# Redesigning a minibinder against UPF0342 protein PRVXT_000759

The target was UPF0342 protein PRVXT_000759, from Proteinivoraceae.

Target sequence: MNVYDYAHKLVKAFKESDDYQQYKEVSEKIKSDSSSVKMLKDFRKKNFELQKLQMQGKEPSQEQMEQIQKLFETISLNKDIETFLMLEQRIGQTMSDIQKIIGDGIKLEFNPLEEEDASSQ

Starting binder: SEEAKERIISVLDAILDVLDSDDEDSDEILGALIFELRFAPNDAINNGDDAEEIKSIFPFFFPQ

Folding the sequences together gives this model.
Amino acid sequence: MNVYDYAHKLVKAFKESDDYQQYKEVSEKIKSDSSSVKMLKDFRKKNFELQKLQMQGKEPSQEQMEQIQKLFETISLNKDIETFLMLEQRIGQTMSDIQKIIGDGIKLEFNPLEEEDASSQ
Amino acid sequence: SEEAKERIISVLDAILDVLDSDDEDSDEILGALIFELRFAPNDAINNGDDAEEIKSIFPFFFPQ
């Protein structure tokens, strides 16, 4: 069995997981409700705007913090959106863990540019 | 590092542009960009950025 056969098996196992199945199910519920879709998009937009400010070394205003807190409280009342966000994070963590396993296990030894500053690669 | 942080900001800018477009085809593009964002904070930490700072900015990617 070659490396591509194992990659396909990995994808199959991932798609058969409970987390992925529940993620697909709740995604369909959210897509069928335009109010839920709008609420999720509004929350995501405000959250990404905040993350951008923080990456720029800027502090969000009190008004921005109050807006995101209010959206988060509203999201918490929608169990489908809350479940979707939790599952999306767990799936994202699993993907990150898999990437780390591959990266740690398969180091290419002829990359001469890594010795000075790993951030430049 | 400045380059890793600039990469994260660039991905966030692209995400925000897609969210403002209201284009139905943008859902696939948004999914790809969010997927890329899930890896960029770990890359920044691995390249020497402050892990507590990065994790505080992206709590949904680092629940603990």

Every structure and outcome here was predicted by computation, and none was measured in an experiment.

## 1. K5R and I57L

Binder K5, in helix 1, rested against target M55. Binder I57, in helix 3, touched target Q51, Q54 and M55, with a backbone hydrogen bond to Q51. The thing to know about K5R with I57L is that it weakened the predicted interaction, so the starting design remained the running best. The mutant could not be placed reliably. Leucine's different branching may have spoiled the fit at 57, but the pair did not isolate that.

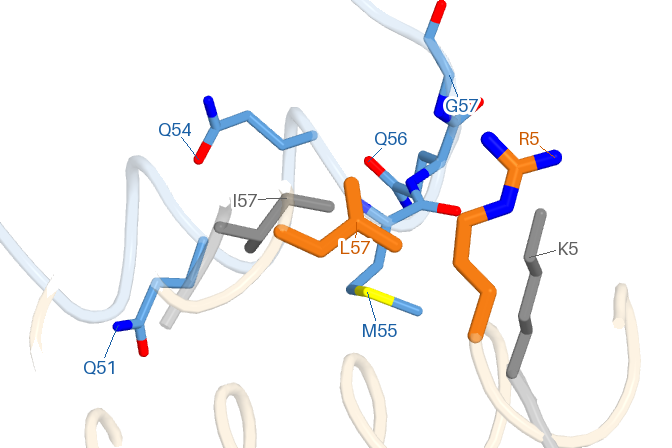
Binder I57L and K5R, overlaid on the earlier pose near target Q51, Q54 and M55, with old side chains gray, new ones orange and target residues blue. The close-ups each come from a single predicted structure, whose polar contacts are dashed; the discussion ignores those that don't recur across predictions.

## 2. L16E and F35M

Binder L16 lay against target K45, F48 and E49, while F35, in binder helix 2, met target M95. Once the binder acquired both changes, the modelled complex was far less stable, and they were dropped. Its geometry was uncertain, but I suspected the glutamate, which would bring a negative charge beside an aromatic ring and the acidic E49.

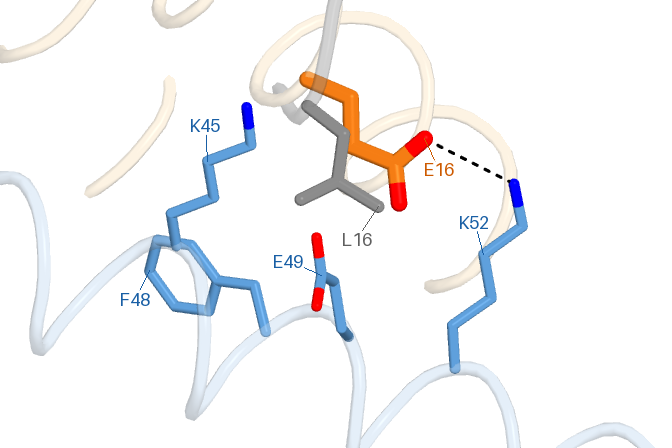
Binder L16E with target K45, F48, E49 and K52.

## 3. I15Y and I34W

Binder I15 and I34 reached target F48 from helices 1 and 2. When both were made aromatic, predicted binding went down, and the isoleucines stayed. No dependable arrangement emerged, perhaps because the larger rings crowded the space F48 needed.

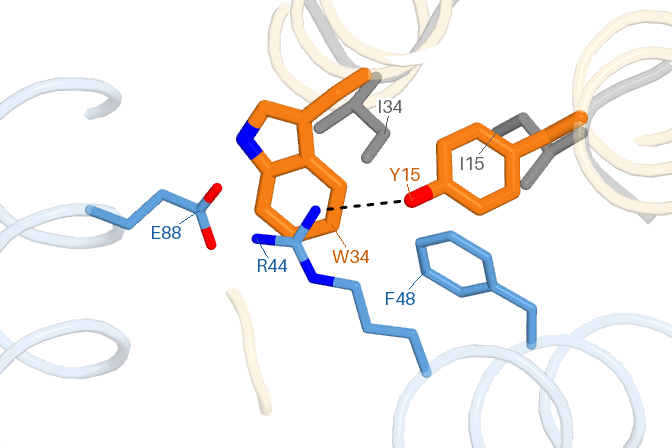
Binder I34W and I15Y with target R44, F48 and E88.

## 4. K5R and L37R

Binder K5 touched target M55, and L37, in binder helix 2, touched target F48. Given arginine at both positions, the expected binding was diminished, and the pair was set aside. The new contacts were unresolved, although burying a charge beside F48 seemed a plausible cost.

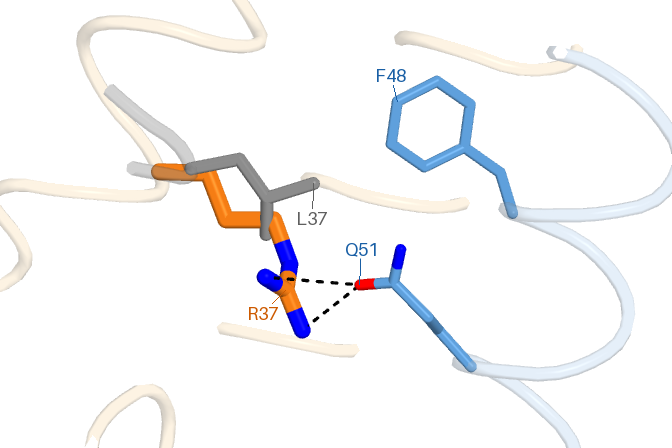
Binder L37R with target F48 and Q51.

## 5. I8Y and I57N

Binder I8 and I57 both leaned on target M55, with I57 also reaching Q51 and Q54. Predicted binding, given tyrosine and asparagine in their places, dropped, and the running best stood. The mutant had no well-defined position. Either added bulk at 8 or added polarity at 57 could have disturbed the greasy surroundings of the methionine.

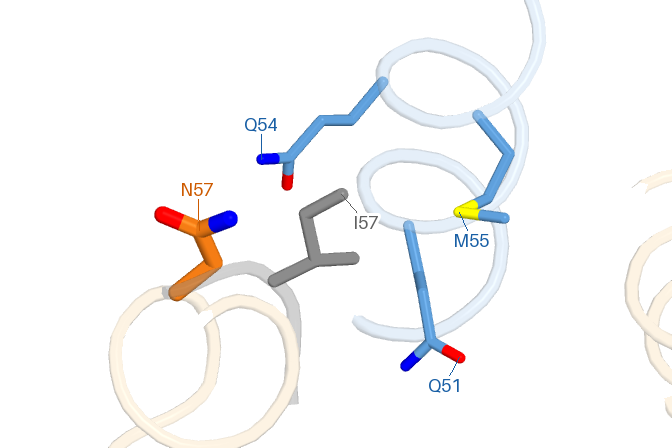
Binder I57N with target Q51, Q54 and M55.

## 6. I9L

Binder I9, in helix 1, sat against target K52 and M55. The point about I9L is that it weakened the computed interaction on its own, so it was not kept. Its contacts could not be assigned. Since leucine and isoleucine share size and hydrophobic character, side-chain shape probably mattered here.

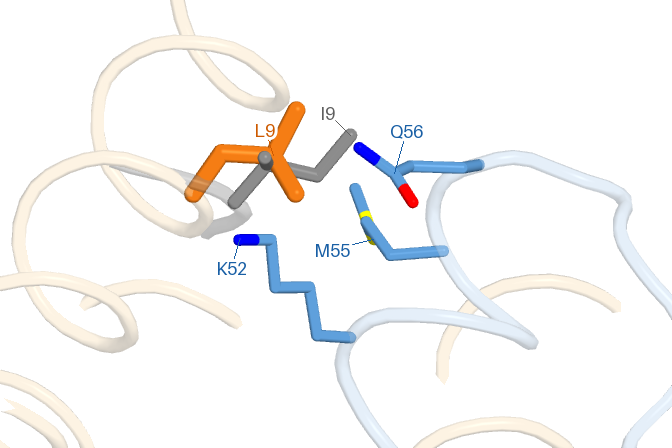
Binder I9L with target K52, M55 and Q56.

## 7. L37V and F39Q

In binder helix 2, L37 touched target F48, and F39 covered target M95, S96 and Q99. With valine and glutamine installed, the complex was predicted to be less stable, and neither was retained. The docking was uncertain. Both changes removed nonpolar surface, so either might have loosened the packing.

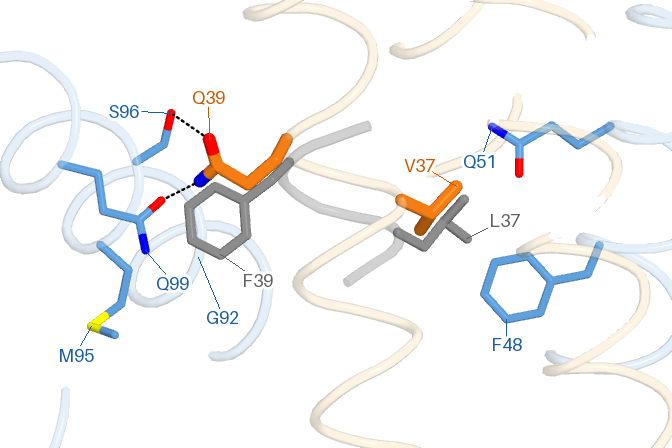
Binder F39Q and L37V with target F48, M95, S96 and Q99.

## 8. F35L

The ring of binder F35 rested on target M95. When F35L was applied, predicted binding stayed roughly flat, and the running best kept its phenylalanine. Leucine still reached M95, suggesting that this contact did not require an aromatic ring.

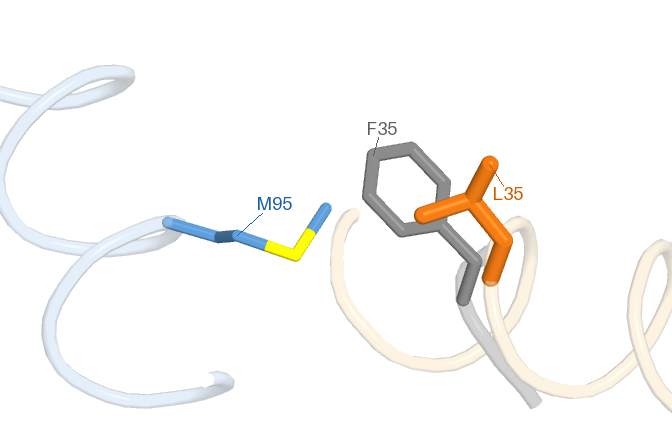
Binder F35L with target M95.

## 9. F58L

Binder F58, in the loop after helix 3, lay against target Q51 and M55. Given F58L, the model expected diminished binding, and the change was discarded. The mutant's placement was unreliable, but leucine probably lacked the reach and broad face of the ring.

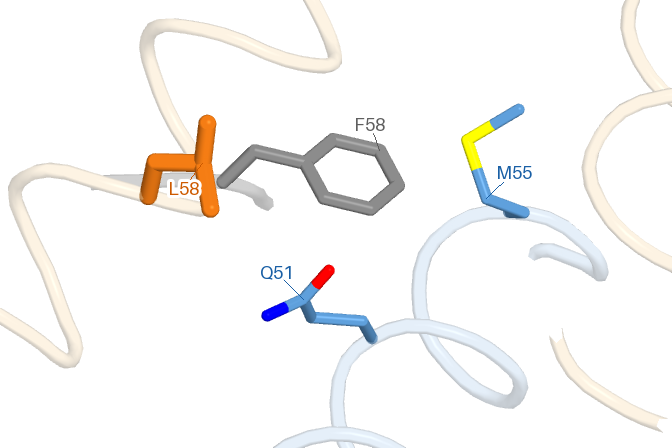
Binder F58L with target Q51 and M55.

## 10. F62Q

Binder F62, in the terminal loop, had no persistent contact with the target. Computed binding, given F62Q, fell, so F62 stayed. No clear binding mode emerged, and the contacts did not explain the loss.

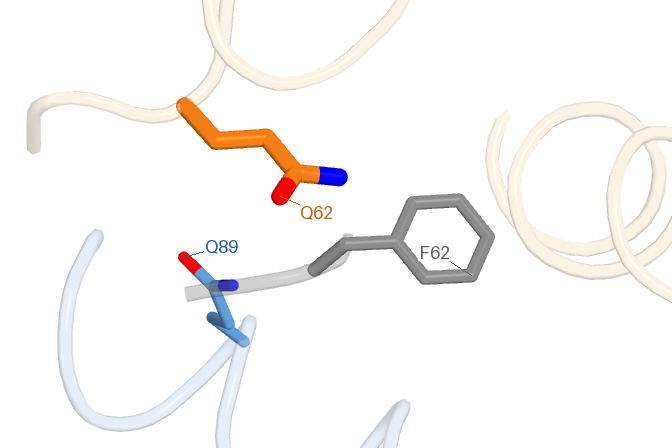
Binder F62Q, overlaid on the earlier pose near target Q89.

## 11. N42H

Binder N42, in helix 2, only grazed target S96. The thing to know about N42H is that it left the predicted interaction about where it was, and it was not adopted. Histidine brushed S96 just as lightly, so there was presumably little to gain or lose.

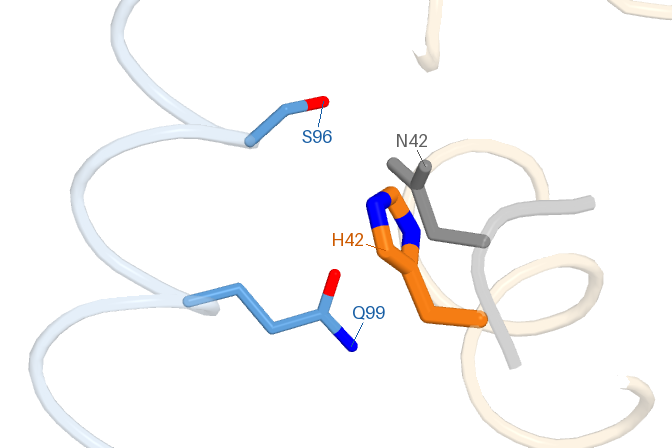
Binder N42H with target S96 and Q99.

## 12. D27L

Binder D27, early in helix 2, made no consistent contact with the target. Once the binder acquired D27L, the modelled complex was less stable, and the aspartate stayed. The mutant could not be positioned with confidence. Direct contacts offered no explanation, though an acid might stabilize the start of the helix or attract nearby target lysines.

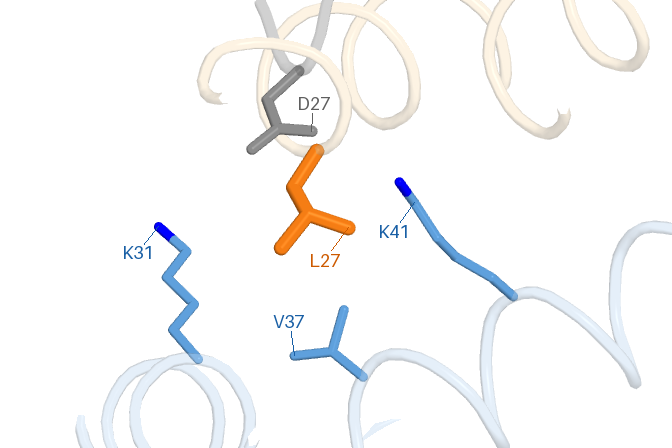
Binder D27L with target K31, V37 and K41.

## 13. L12H

Binder L12, midway along helix 1, nestled among target F48, Q51 and K52. When L12H was applied, predicted binding went down sharply, and the change was rejected. There was no trustworthy structure to inspect, but a polar imidazole probably suited this central, tightly surrounded position poorly.

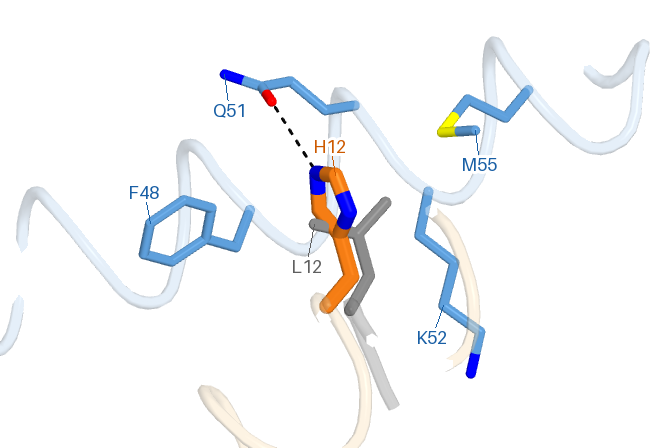
Binder L12H with target F48, Q51, K52 and M55.

## 14. K5R

Binder K5, which lay alongside target M55, was now changed alone. Given K5R, the expected binding improved, and this mutant became the running best. Arginine preserved the packing and added a hydrogen bond to the M55 backbone, probably helped by its longer reach and guanidinium donors. In hindsight, this pointed to I57L and L37R as the liabilities in mutants 1 and 4.

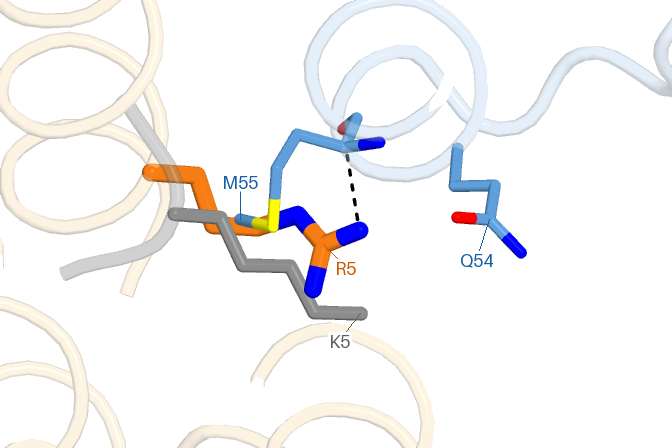
Binder K5R with target Q54 and M55.

## 15. I15S and P41A

Binder I15 touched target F48, whereas P41, within binder helix 2, had no lasting target contact. Predicted binding, given I15S and P41A, rose greatly, and both joined R5 in the running best.

Serine still touched F48, and alanine still made no regular contact. Around them, binder L30 gained contact with F48, binder L37 lost it, and binder I34 reached target E88. A smaller residue at 15 may have let F48 settle differently, while replacing proline, which cannot donate a backbone hydrogen bond, may have regularized helix 2. Neither change was tried alone, so the credit belonged to the pair.

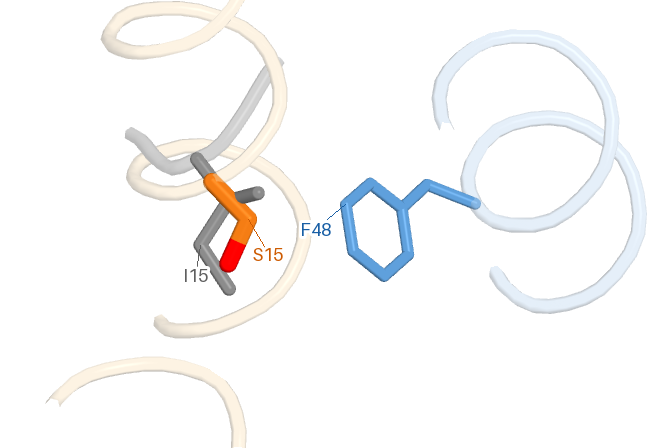
Binder I15S with target F48.

## 16. F39T and F58V

In the new running best, binder F39 touched target Q99, and binder F58 met target Q51 and M55. What mattered about F39T with F58V was that it greatly weakened the predicted interaction, so both rings were retained.

Neither smaller residue held a contact with the target. Binder I34 also lost target E88, binder I54 lost target M55, and binder R38 lost its hydrogen bond to the backbone of target Q89. The short, branched side chains probably could not span the gaps the rings had filled.

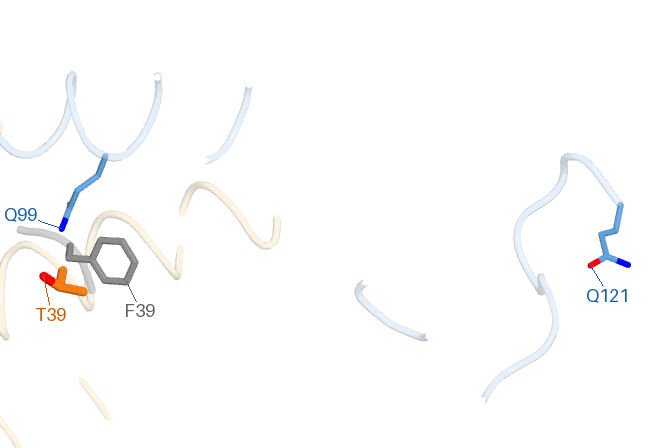
Binder F39T with target Q99 and Q121.

## 17. I8Y and F58L

Binder I8 and F58 shared target M55, and F58 also touched target Q51. With I8Y and F58L in place, the computed complex was much less stable, and the running best was unchanged.

Y8 lay against M55 and Q51 and hydrogen-bonded to the latter, which L58 scarcely reached. Binder I34, L37 and N42 gained interactions with target R44, F48 and S96, respectively. Meanwhile binder D13 and L30 lost their packing against target K52 and F48, and binder R38 lost its bond to target Q89. As in mutant 9, removing the ring at 58 was a likely cost, although tyrosine may have contributed.

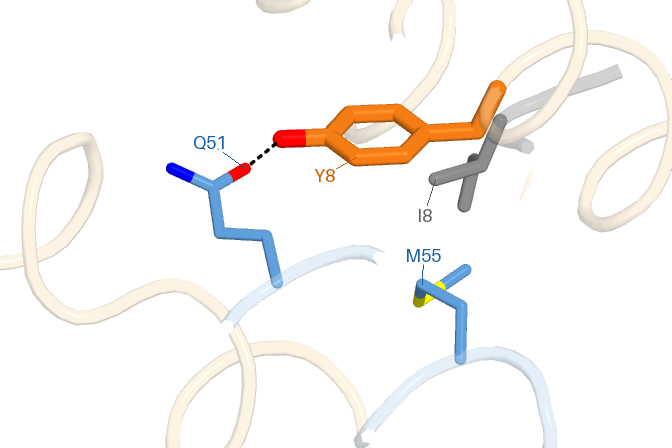
Binder I8Y with target Q51 and M55.

## 18. D22E and F58V

Binder D22, in the loop after helix 1, had no regular target partner, while binder F58 rested on target Q51 and M55. When D22E and F58V were applied, predicted binding went down steeply, and neither was carried forward.

E22 found no partner either, and V58 only skimmed Q51. Binder D27 gained a salt bridge to target K41 and binder I34 reached target R44, but binder I54 lost target M55. Every mutant that shrank F58 had fared worse, which made valine the likelier cause.

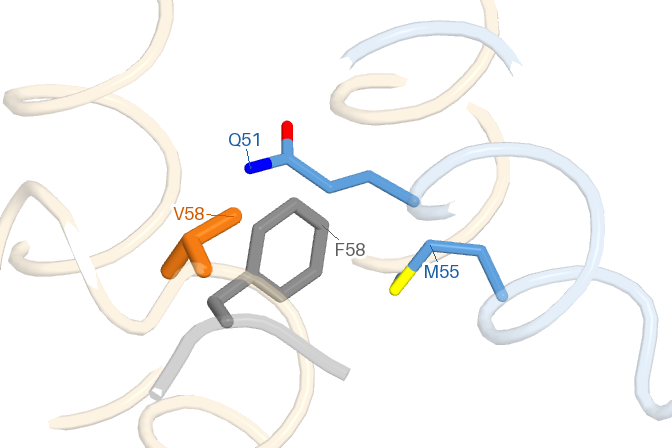
Binder F58V with target Q51 and M55.

## 19. F35L and F60Q

Binder F35 now touched target M95 and Q99. Binder F60, in the terminal loop, lay against target L85 and Q89, with a backbone hydrogen bond to Q89. Given F35L and F60Q, the model expected improved binding, and the mutant became the running best.

L35 kept the M95 contact, while Q60 switched partners to hydrogen-bond with target Q51. Along binder helix 2, R38 gained a hydrogen bond to the backbone of target G92, F39 regained target M95, and N42 bonded to target S96. The new polar contacts plausibly helped. F35L had been neutral alone, hinting at a role for F60Q, but that comparison came from a different background.

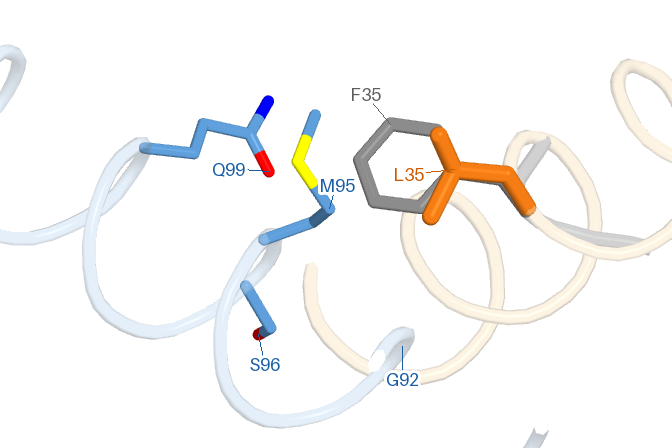
Binder F35L with target G92, M95, S96 and Q99.

## The final design and what the target wants

The best design overall was mutant 19, carrying K5R, I15S, F35L, P41A and F60Q. It was predicted to bind far better than the start, and its interface was modelled with confidence.

Final binder: SEEARERIISVLDASLDVLDSDDEDSDEILGALILELRFAANDAINNGDDAEEIKSIFPQFFPQ

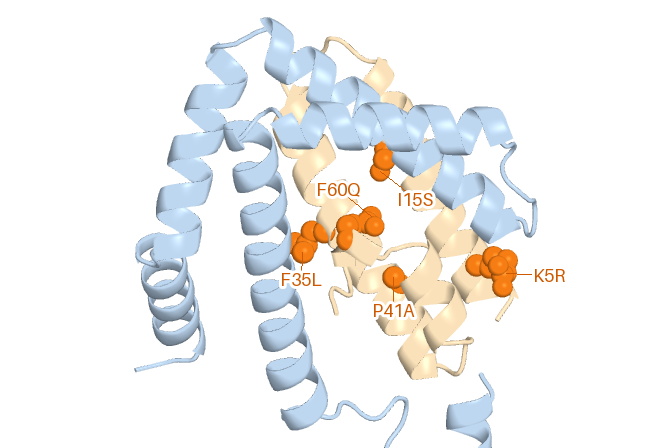
The whole final complex, with the target pale blue, the binder pale orange and side chains that differ from the start as orange spheres.

The predictions favored a closely fitted hydrophobic surface around target F48 and M55. Binder L12, L16, L19, L30 and I34 surrounded F48, with a small serine at 15, while binder I8, I9, I54, I57 and F58 gathered around M55. Isoleucine was preferred at 9, leucine at 12 and phenylalanine at 58. At the patch around target M95, the favored design kept a ring at binder position 39, leucine sufficed at 35, and alanine replaced the helical proline at 41, a change assessed only together with I15S.

Polar binder residues were favored where they had partners: R5 with the backbone of target M55, D13 and D20 in salt bridges with target K52 and K45, R38 with the backbone of target Q89 and G92, N42 with target S96, and Q60 with target Q51. Of these, only R5 was isolated as a gain.

The predictions argued against shrinking F58, putting histidine at 12 or assuming that leucine could stand in for isoleucine. Paired changes also cautioned against new charges or bulky rings beside target F48, and binder D27 and F62 showed that a residue without a steady contact was not necessarily free to change.